# Shaping an antibody interface against a DUF3791 protein

Target, a DUF3791 domain-containing protein from Bacteroidales: MSRDNDISYFVSFCIEQYKKAKGMDGAETASLFFSSGVASYLADNFDVLHTQSRQWLIEEIEAKIEGRESR

Starting antibody Fv: VH: EVQLVESGGGLVQPGGSLRLSCAASGFSISDHAIHWVRQAPGKGLEWVASIVPLIGYSSYADSVKGRFTISADTSKNTAYLQMNSLRAEDTAVYYCARQRYSDRGGPLGIYFEYWGQGTLVTVSS VL: DIQMTQSPSSLSASVGDRVTITCRASQSISNYLAWYQQKPGKAPKLLIYSASRLQSGVPSRFSGSRSGTDFTLTISSLQPEDFATYYCQQGYGAPLTFGQGTKVEIK

Backbone model:
């Protein structure tokens, strides 16, 4: 299987989960992920991030959007 | 109390098959990465496979790719390792382990916090 | 793949000794390093994660440190229950890899 497909699925999964958690529309969420650099962050760190819990990912994404350092 | 209990080990001939089970209690496997780690007699630890049920993702060590399949049945709160085309070098105690998660925003990294007792697989003529 | 080179392979020590075990990663793994203790016939037990963070319930005589790709587990004053085999493990990504282990034996 393609690693790029796995990474793309993970980023899409995160967009969907964040959308649902924040009550945002999909285009708005996707635009936010790309403009904030979160999409790149998730893709670049797939190997470590993809095993984290849903709630952990939502909190990490929110922190990155706000410009806070990872804990 | 978090517990993992492996079962399904035993004696099998080369080329044979065996399915290991990892029954989880005290948490839902749908929310956690589950890993299989093996240890040949008198040897060190070797990661075998991982499953992340949340996103439906599995990964395997090169030594077992194409022969082993990790899966999860969330309705039974159990992970499985299907082992086909077994070889003598697959002889080991097989542990299942749950990845450590922190509360909100904890440190990154893949670490094995909870382990089962292990189940012995012996591949011999 | 990331190789973890652990040293020494074994050591003999007395109760009360300061013991140091090292582990080197073949490439940067940030601080994504765990240490485990394993006694005969038992599953490994997580001691240290994130290179230096102590797992809950682990005695404070255990500590971990990092310098670049070199990682160290220190037992400040060895106790009878500490005679075991110790493993490092990189948690950076699959394939997840372990050092070959260090057996700490009674002198």
């Amino acid at each position: 299987m393609s690693r790029d497909n796995d990474i793309s699925y993970f980023v899409s999964f995160c967009i969907e989960q964040y959308k649902k958690a924040k009550g945002m529309d999909g285009a708005e969420t996707a635009s936010l992920f790309f403009s904030s650099g979160v999409a790149s962050y998730l893709a670049d760190n797939f190997d470590v991030l993809h095993t984290q819990s849903r709630q952990w990912l939502i909190e990490e994404i929110e922190a990155k959007i706000e410009g806070r350092e990872s804990r | 109390e978090v517990q993992l209990v492996e079962s399904g080990g035993g004696l099998v001939q080369p080329g044979g098959s065996l399915r290991l089970s990892c029954a989880a209690s005290g948490f839902s496997i749908s929310d956690h990465a589950i890993h299989w780690v093996r240890q040949a007699p008198g040897k060190g630890l070797e990661w075998v496979a991982s499953i992340v049920p949340l996103i439906g993702y599995s990964s395997y060590a090169d030594s077992v790719k194409g022969r082993f399949t990790i899966s999860a049945d969330t309705s039974k709160n159990t992970a499985y390792l299907q082992m086909n085309s077994l070889r003598a070098e697959d002889t080991a105690v097989y542990y299942c382990a749950r990845q450590r998660y922190s509360d909100r925003g904890g440190p990154l990294g893949i670490y094995f916090e909870y382990w089962g007792q292990g189940t012995l697989v012996t591949v011999s003529s | 793949d990331i190789q973890m080179t652990q040293s020494p392979s074994s050591l003999s020590a007395s109760v009360g000794d300061r013991v140091t075990i090292t582990c080197r990663a073949s490439q940067s793994i940030s601080n994504y390093l765990a240490w485990y203790q394993q006694k005969p016939g038992k599953a490994p037990k997580l001691l240290i994660y994130s290179a230096s963070r102590l797992q809950s319930g682990v005695p404070s005589r255990f500590s971990g440190s990092r310098s670049g790709t070199d990682f160290t587990l220190t037992i400040s004053s060895l106790q009878p229950e500490d005679f075991a085999t110790y493993y490092c493990q990189q948690g950076y990504g699959a394939p997840l890899t372990f050092g070959q282990g260090t057996k700490v034996e009674i002198k």

The site centres on a short target loop, T51, Q52 and S53, and the helices around it. They present hydrophobic side chains (F13, F46, V48, W56), polar H50, and charged D6, D47, R54 and E59.

At the start, CDR-H2 of VH lies against F13, F46 and H50, while CDR-H3 hydrogen-bonds to T51 and reaches W56 and E59. VL Y32 rests on V48. Numbering is sequential along each chain, and antibody residues carry a VH or VL prefix. All structures and binding outcomes here come from computer prediction, and none is measured experimentally.

## 1. VH positions 99 and 108

VH Q99→A/L108→W underperforms the starting design in silico. In CDR-H3, VH Q99 hydrogen-bonds to T51 and VH L108 lies against V48 and W56. Alanine cannot make that bond, and tryptophan may crowd the leucine's place. The variant has no reliable modelled pose, so neither explanation can be checked.

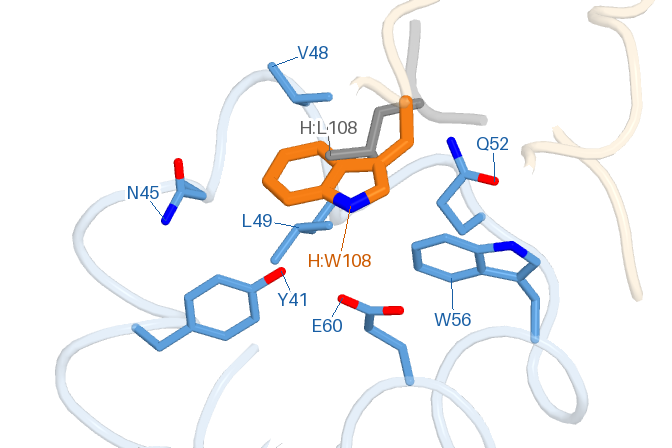
VH L108→W near target V48, L49 and W56, with the old side chain gray, the new one orange and target residues blue. Dashes in these pictures mark polar contacts in a single prediction; a bond that most other predictions lack is treated as absent in the text.

## 2. VL positions 92 and 93

VL Y92→F/G93→V leaves predicted binding essentially unchanged. In CDR-L3, phenylalanine only grazes D47 and V48, as tyrosine did. Valine sits closer against D47 than glycine, but a nonpolar group probably gains little beside a carboxylate. The starting design remains the running best.

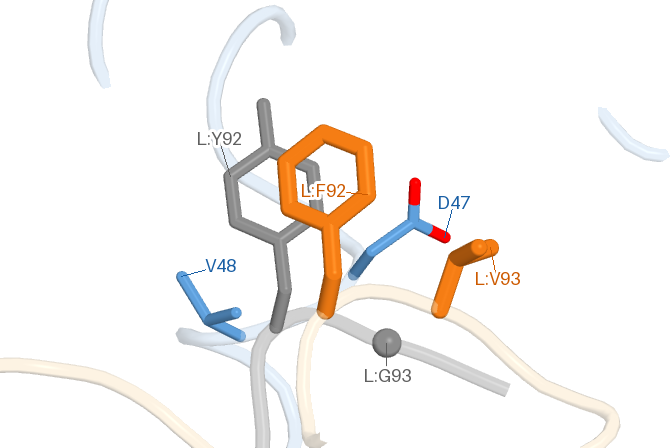
VL Y92→F/G93→V beside target D47 and V48.

## 3. VH positions 31 and 57

VH D31→L/Y57→K brings a large predicted loss, with no dependable pose. The swaps remove a CDR-H1 negative charge near R54 and a CDR-H2 ring lying across D6, F46 and H50. Either could matter, and the pair is dropped.

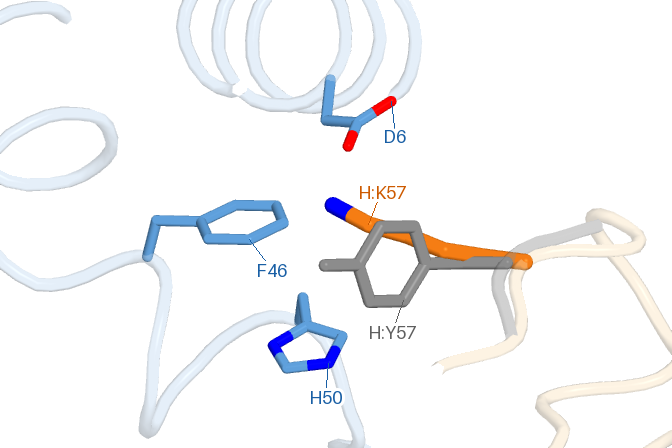
VH Y57→K near target D6, F46 and H50, with the variant laid onto the earlier design's pose.

## 4. VL position 32

VL Y32→I is predicted to impair binding. The CDR-L1 tyrosine rests on V48, whereas the isoleucine variant cannot be placed with confidence. Since isoleucine is also hydrophobic, the ring's reach or flat shape may be what this position needs. Tyrosine stays.

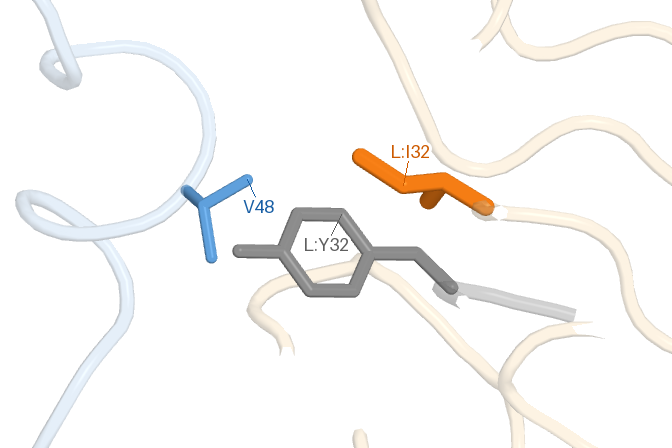
VL Y32→I next to target V48.

## 5. VH position 52

VH V52→T outperforms the running best in silico and is carried forward. The CDR-H2 valine lies against H50 and T51. Threonine has nearly the same shape but replaces a methyl with a hydroxyl, so it both touches H50 and hydrogen-bonds to it, the likely source of the benefit. Nearby, VH I55 now reaches F10 and VH Q99 settles against T51.

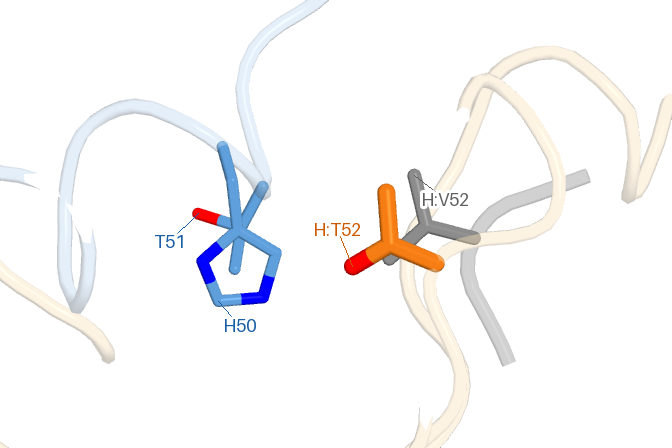
VH V52→T beside target H50 and T51.

## 6. VH position 99 and VL position 94

VH Q99→S/VL A94→F yields a predicted gain, and both swaps are kept. Serine gives up the glutamine's bond to T51 and makes no stable target contact. In CDR-L3, where alanine merely brushed D47, phenylalanine covers D47 and H50 and hydrogen-bonds to D47 through its backbone. The ring plausibly drives the gain, though neither swap is tested alone.

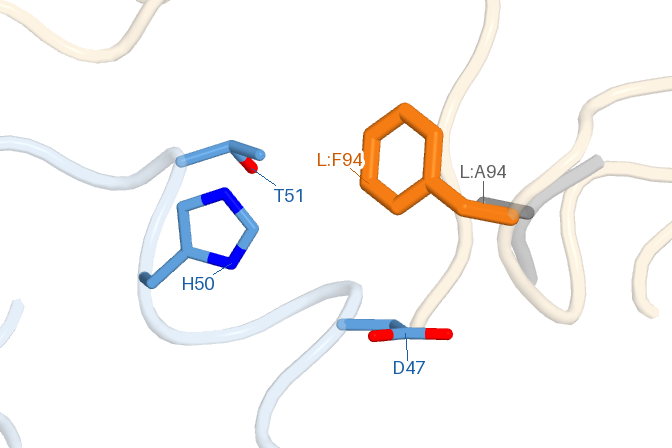
VL A94→F near target D47, H50 and T51.

## 7. VH positions 54 and 108, VL position 92

VH L54→M/L108→P/VL Y92→N is predicted to improve binding and becomes the running best. VH L108, by now against N45, V48 and L49, gives way to a proline nestled among V48, L49, Q52 and W56, which may also stiffen CDR-H3. Methionine keeps the leucine's contacts with F13 and R54 but leaves S53, and asparagine stays as peripheral as the tyrosine.

Elsewhere, VH D31 forms a salt bridge with R54, VH I55 reaches F46, and a backbone hydrogen bond to W56 passes from VH S102 to VH D103. No single swap can claim the credit.

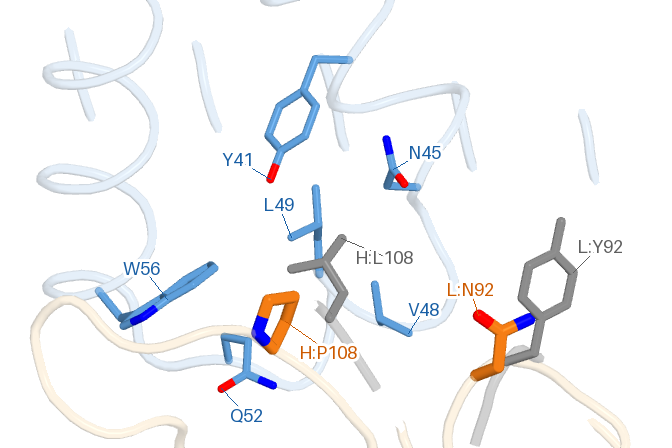
VH L108→P/VL Y92→N with target V48, L49, Q52 and W56.

## 8. VH position 109

VH G109→R underperforms badly in silico and is rejected. The glycine's backbone hydrogen-bonds to Q52, whereas arginine loses that bond and leans on V48. VH S102 also loses its backbone bond to Q52, and VH Y101 moves from Q52 and S53 to W56. CDR-H3 seems to need glycine's small size or flexibility to fit around Q52.

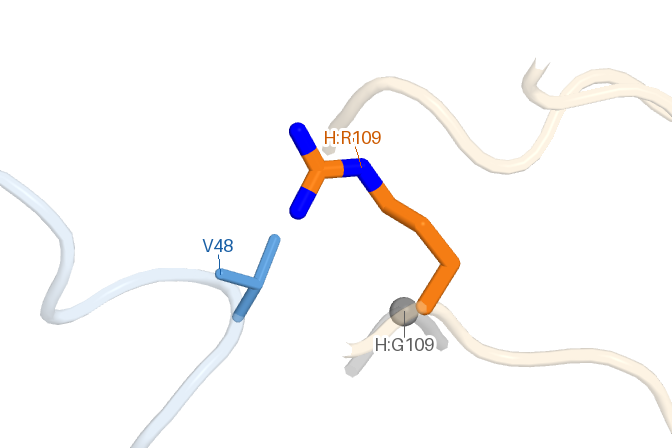
VH G109→R beside target V48.

## 9. VH positions 55 and 110, VL position 91

For VH I55→W/I110→Y/VL G91→W, the predicted loss is severe and no trustworthy pose emerges. VH I55 already fits among Y9, F10, F13, F46 and H50, while VH I110 touches V48 and VL G91 lies just beside it. The larger rings probably overfill these spaces, though the culprit is unresolved. None is kept.

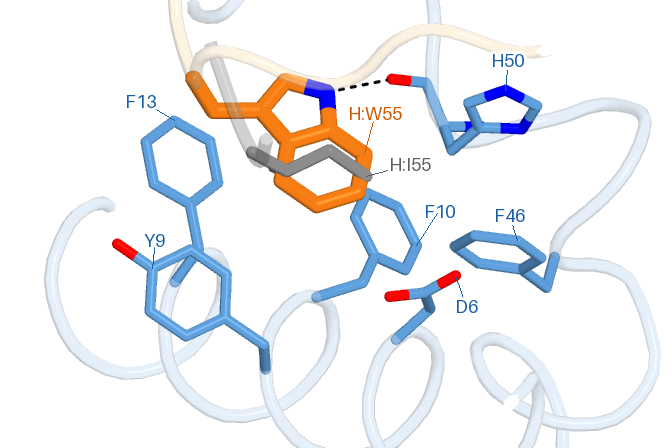
VH I55→W among target Y9, F10, F13, F46 and H50.

## 10. VH positions 52 and 108

VH T52→L/P108→W is predicted to impair binding sharply, and the complex cannot be modelled reliably. Leucine lacks the hydroxyl for H50, and tryptophan is far larger than the proline seated against V48, L49, Q52 and W56. Both variants with this tryptophan fare poorly, but each includes another swap. The running best stands.

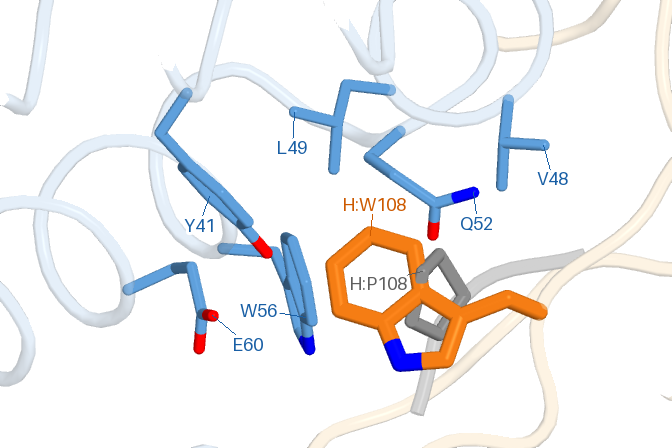
VH P108→W near target V48, L49, Q52 and W56.

## 11. VH positions 101 and 107

With VH Y101→E/P107→E, predicted binding holds about level, and the pair is not adopted. At VH 101, glutamate only skims S53, where tyrosine covered Q52 and S53. At VH 107, it lies against R71, which proline scarcely reached. VH G106 loses its backbone bond to W56 while VH I110 gains contact with T51, so the changes may offset one another.

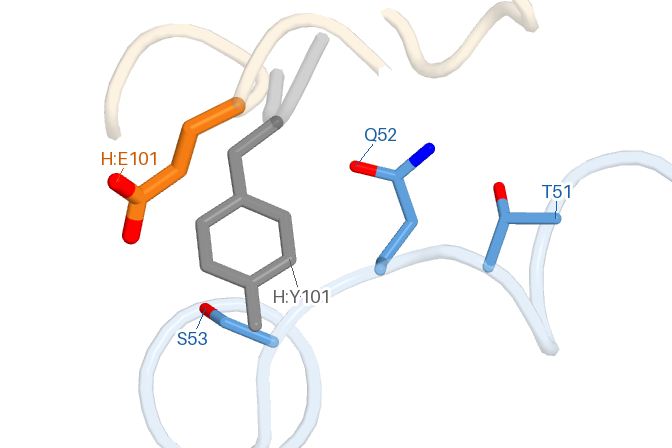
VH Y101→E beside target T51, Q52 and S53.

## 12. VH positions 52, 100 and 102

VH T52→S/R100→K/S102→T falls far below the running best in silico. Serine at VH 52 bonds to the backbone of H50 but loses threonine's snug contact. Lysine, like arginine, hardly meets Q52.

VH S102 bonds to Q52 through both backbone and side chain, whereas threonine there keeps neither bond and makes a backbone bond to W56. VH D103 and VH G106 lose their own bonds to W56. The added methyl may displace the loop, but the swaps are tested, and discarded, together.

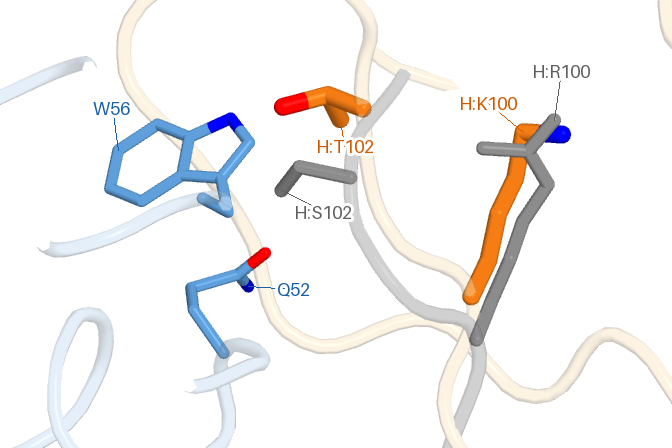
VH R100→K/S102→T near target Q52 and W56.

## 13. VH positions 57 and 100

VH Y57→K/R100→S produces a steep predicted loss and is set aside. Lysine forms a salt bridge with D6 and still touches F46 and H50, while serine remains marginal to Q52. Despite some new contacts elsewhere, VH T52 loses its bond to H50, VH Y101 leaves Q52, and VH S102 loses its backbone bond to Q52. The tyrosine ring may brace the interface, or the arginine may support CDR-H3.

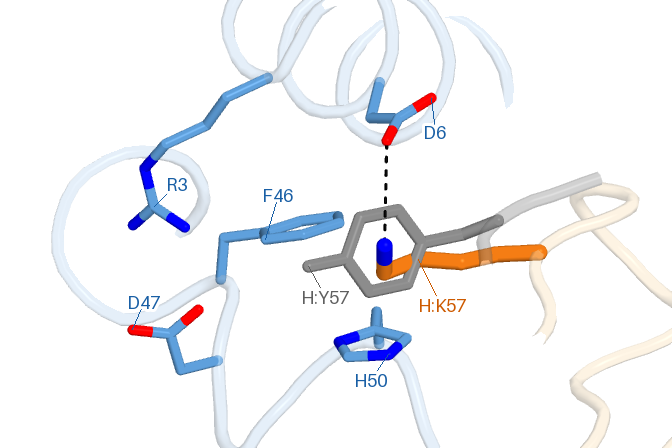
VH Y57→K near target D6, F46 and H50.

## 14. VH positions 106 and 108

VH G106→A/P108→D is predicted to impair binding, so the running best is unchanged. Alanine touches R71 but forfeits glycine's backbone bond to W56. Aspartate only grazes V48 and Q52, probably because a charge is ill suited to the largely hydrophobic patch that proline occupies. VH G109 also loses its bond to Q52, and VH R104 its close contact with E59.

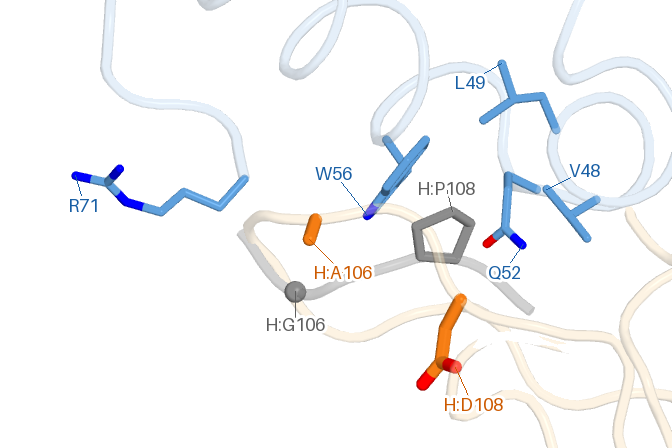
VH G106→A/P108→D with target V48, L49, Q52, W56 and R71.

## 15. VH positions 101 and 107

VH Y101→F/P107→E outperforms the running best in silico and is kept. Phenylalanine covers Q52 and S53 as tyrosine did, and glutamate only brushes W56, so the contacts do not explain the gain. Round 11 differs only in having glutamate at VH 101, which shows that phenylalanine is favored over glutamate there. Its advantage over tyrosine is not isolated.

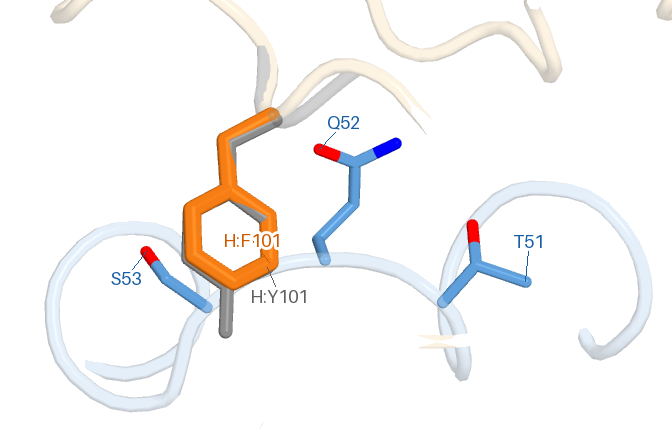
VH Y101→F beside target T51, Q52 and S53.

## What the target wants

The best design overall comes from round 15 and carries VH V52→T/L54→M/Q99→S/Y101→F/P107→E/L108→P and VL Y92→N/A94→F. It has a confidently modelled interface and far outperforms the start in silico.

Final design: VH: EVQLVESGGGLVQPGGSLRLSCAASGFSISDHAIHWVRQAPGKGLEWVASITPMIGYSSYADSVKGRFTISADTSKNTAYLQMNSLRAEDTAVYYCARSRFSDRGGEPGIYFEYWGQGTLVTVSS VL: DIQMTQSPSSLSASVGDRVTITCRASQSISNYLAWYQQKPGKAPKLLIYSASRLQSGVPSRFSGSRSGTDFTLTISSLQPEDFATYYCQQGNGFPLTFGQGTKVEIK

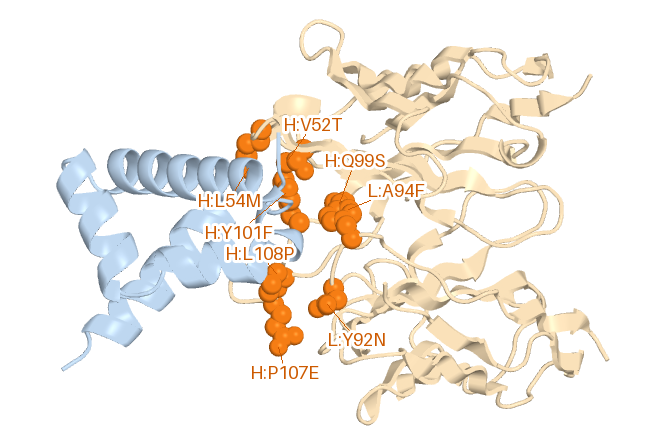
The whole final complex, with the target pale blue, the binder pale orange and side chains that differ from the start as orange spheres.

Around H50, the predictions favor a small, branched hydrogen-bonding residue, threonine, at VH 52, with aromatic rings at VH 57 and VL 94. Medium-sized hydrophobic residues at VH 54 and 55 cover F13 and its surroundings, and a ring at VL 32 meets V48.

Around Q52 and W56, they favor a close-fitting CDR-H3: a ring at VH 101, serine at VH 102, compact proline at VH 108, and glycines at VH 106 and 109 whose backbones bond to the target. Salt bridges from VH D31 to R54 and VH R104 to E59 complete the interface. Only the preferences at VH 52, VH 109 and VL 32 rest on swaps made alone.

The predictions argue against bulky rings in spaces already filled, charge at VH 108, lysine at VH 57, and swaps that disturb the hydrogen bonds to H50 and Q52.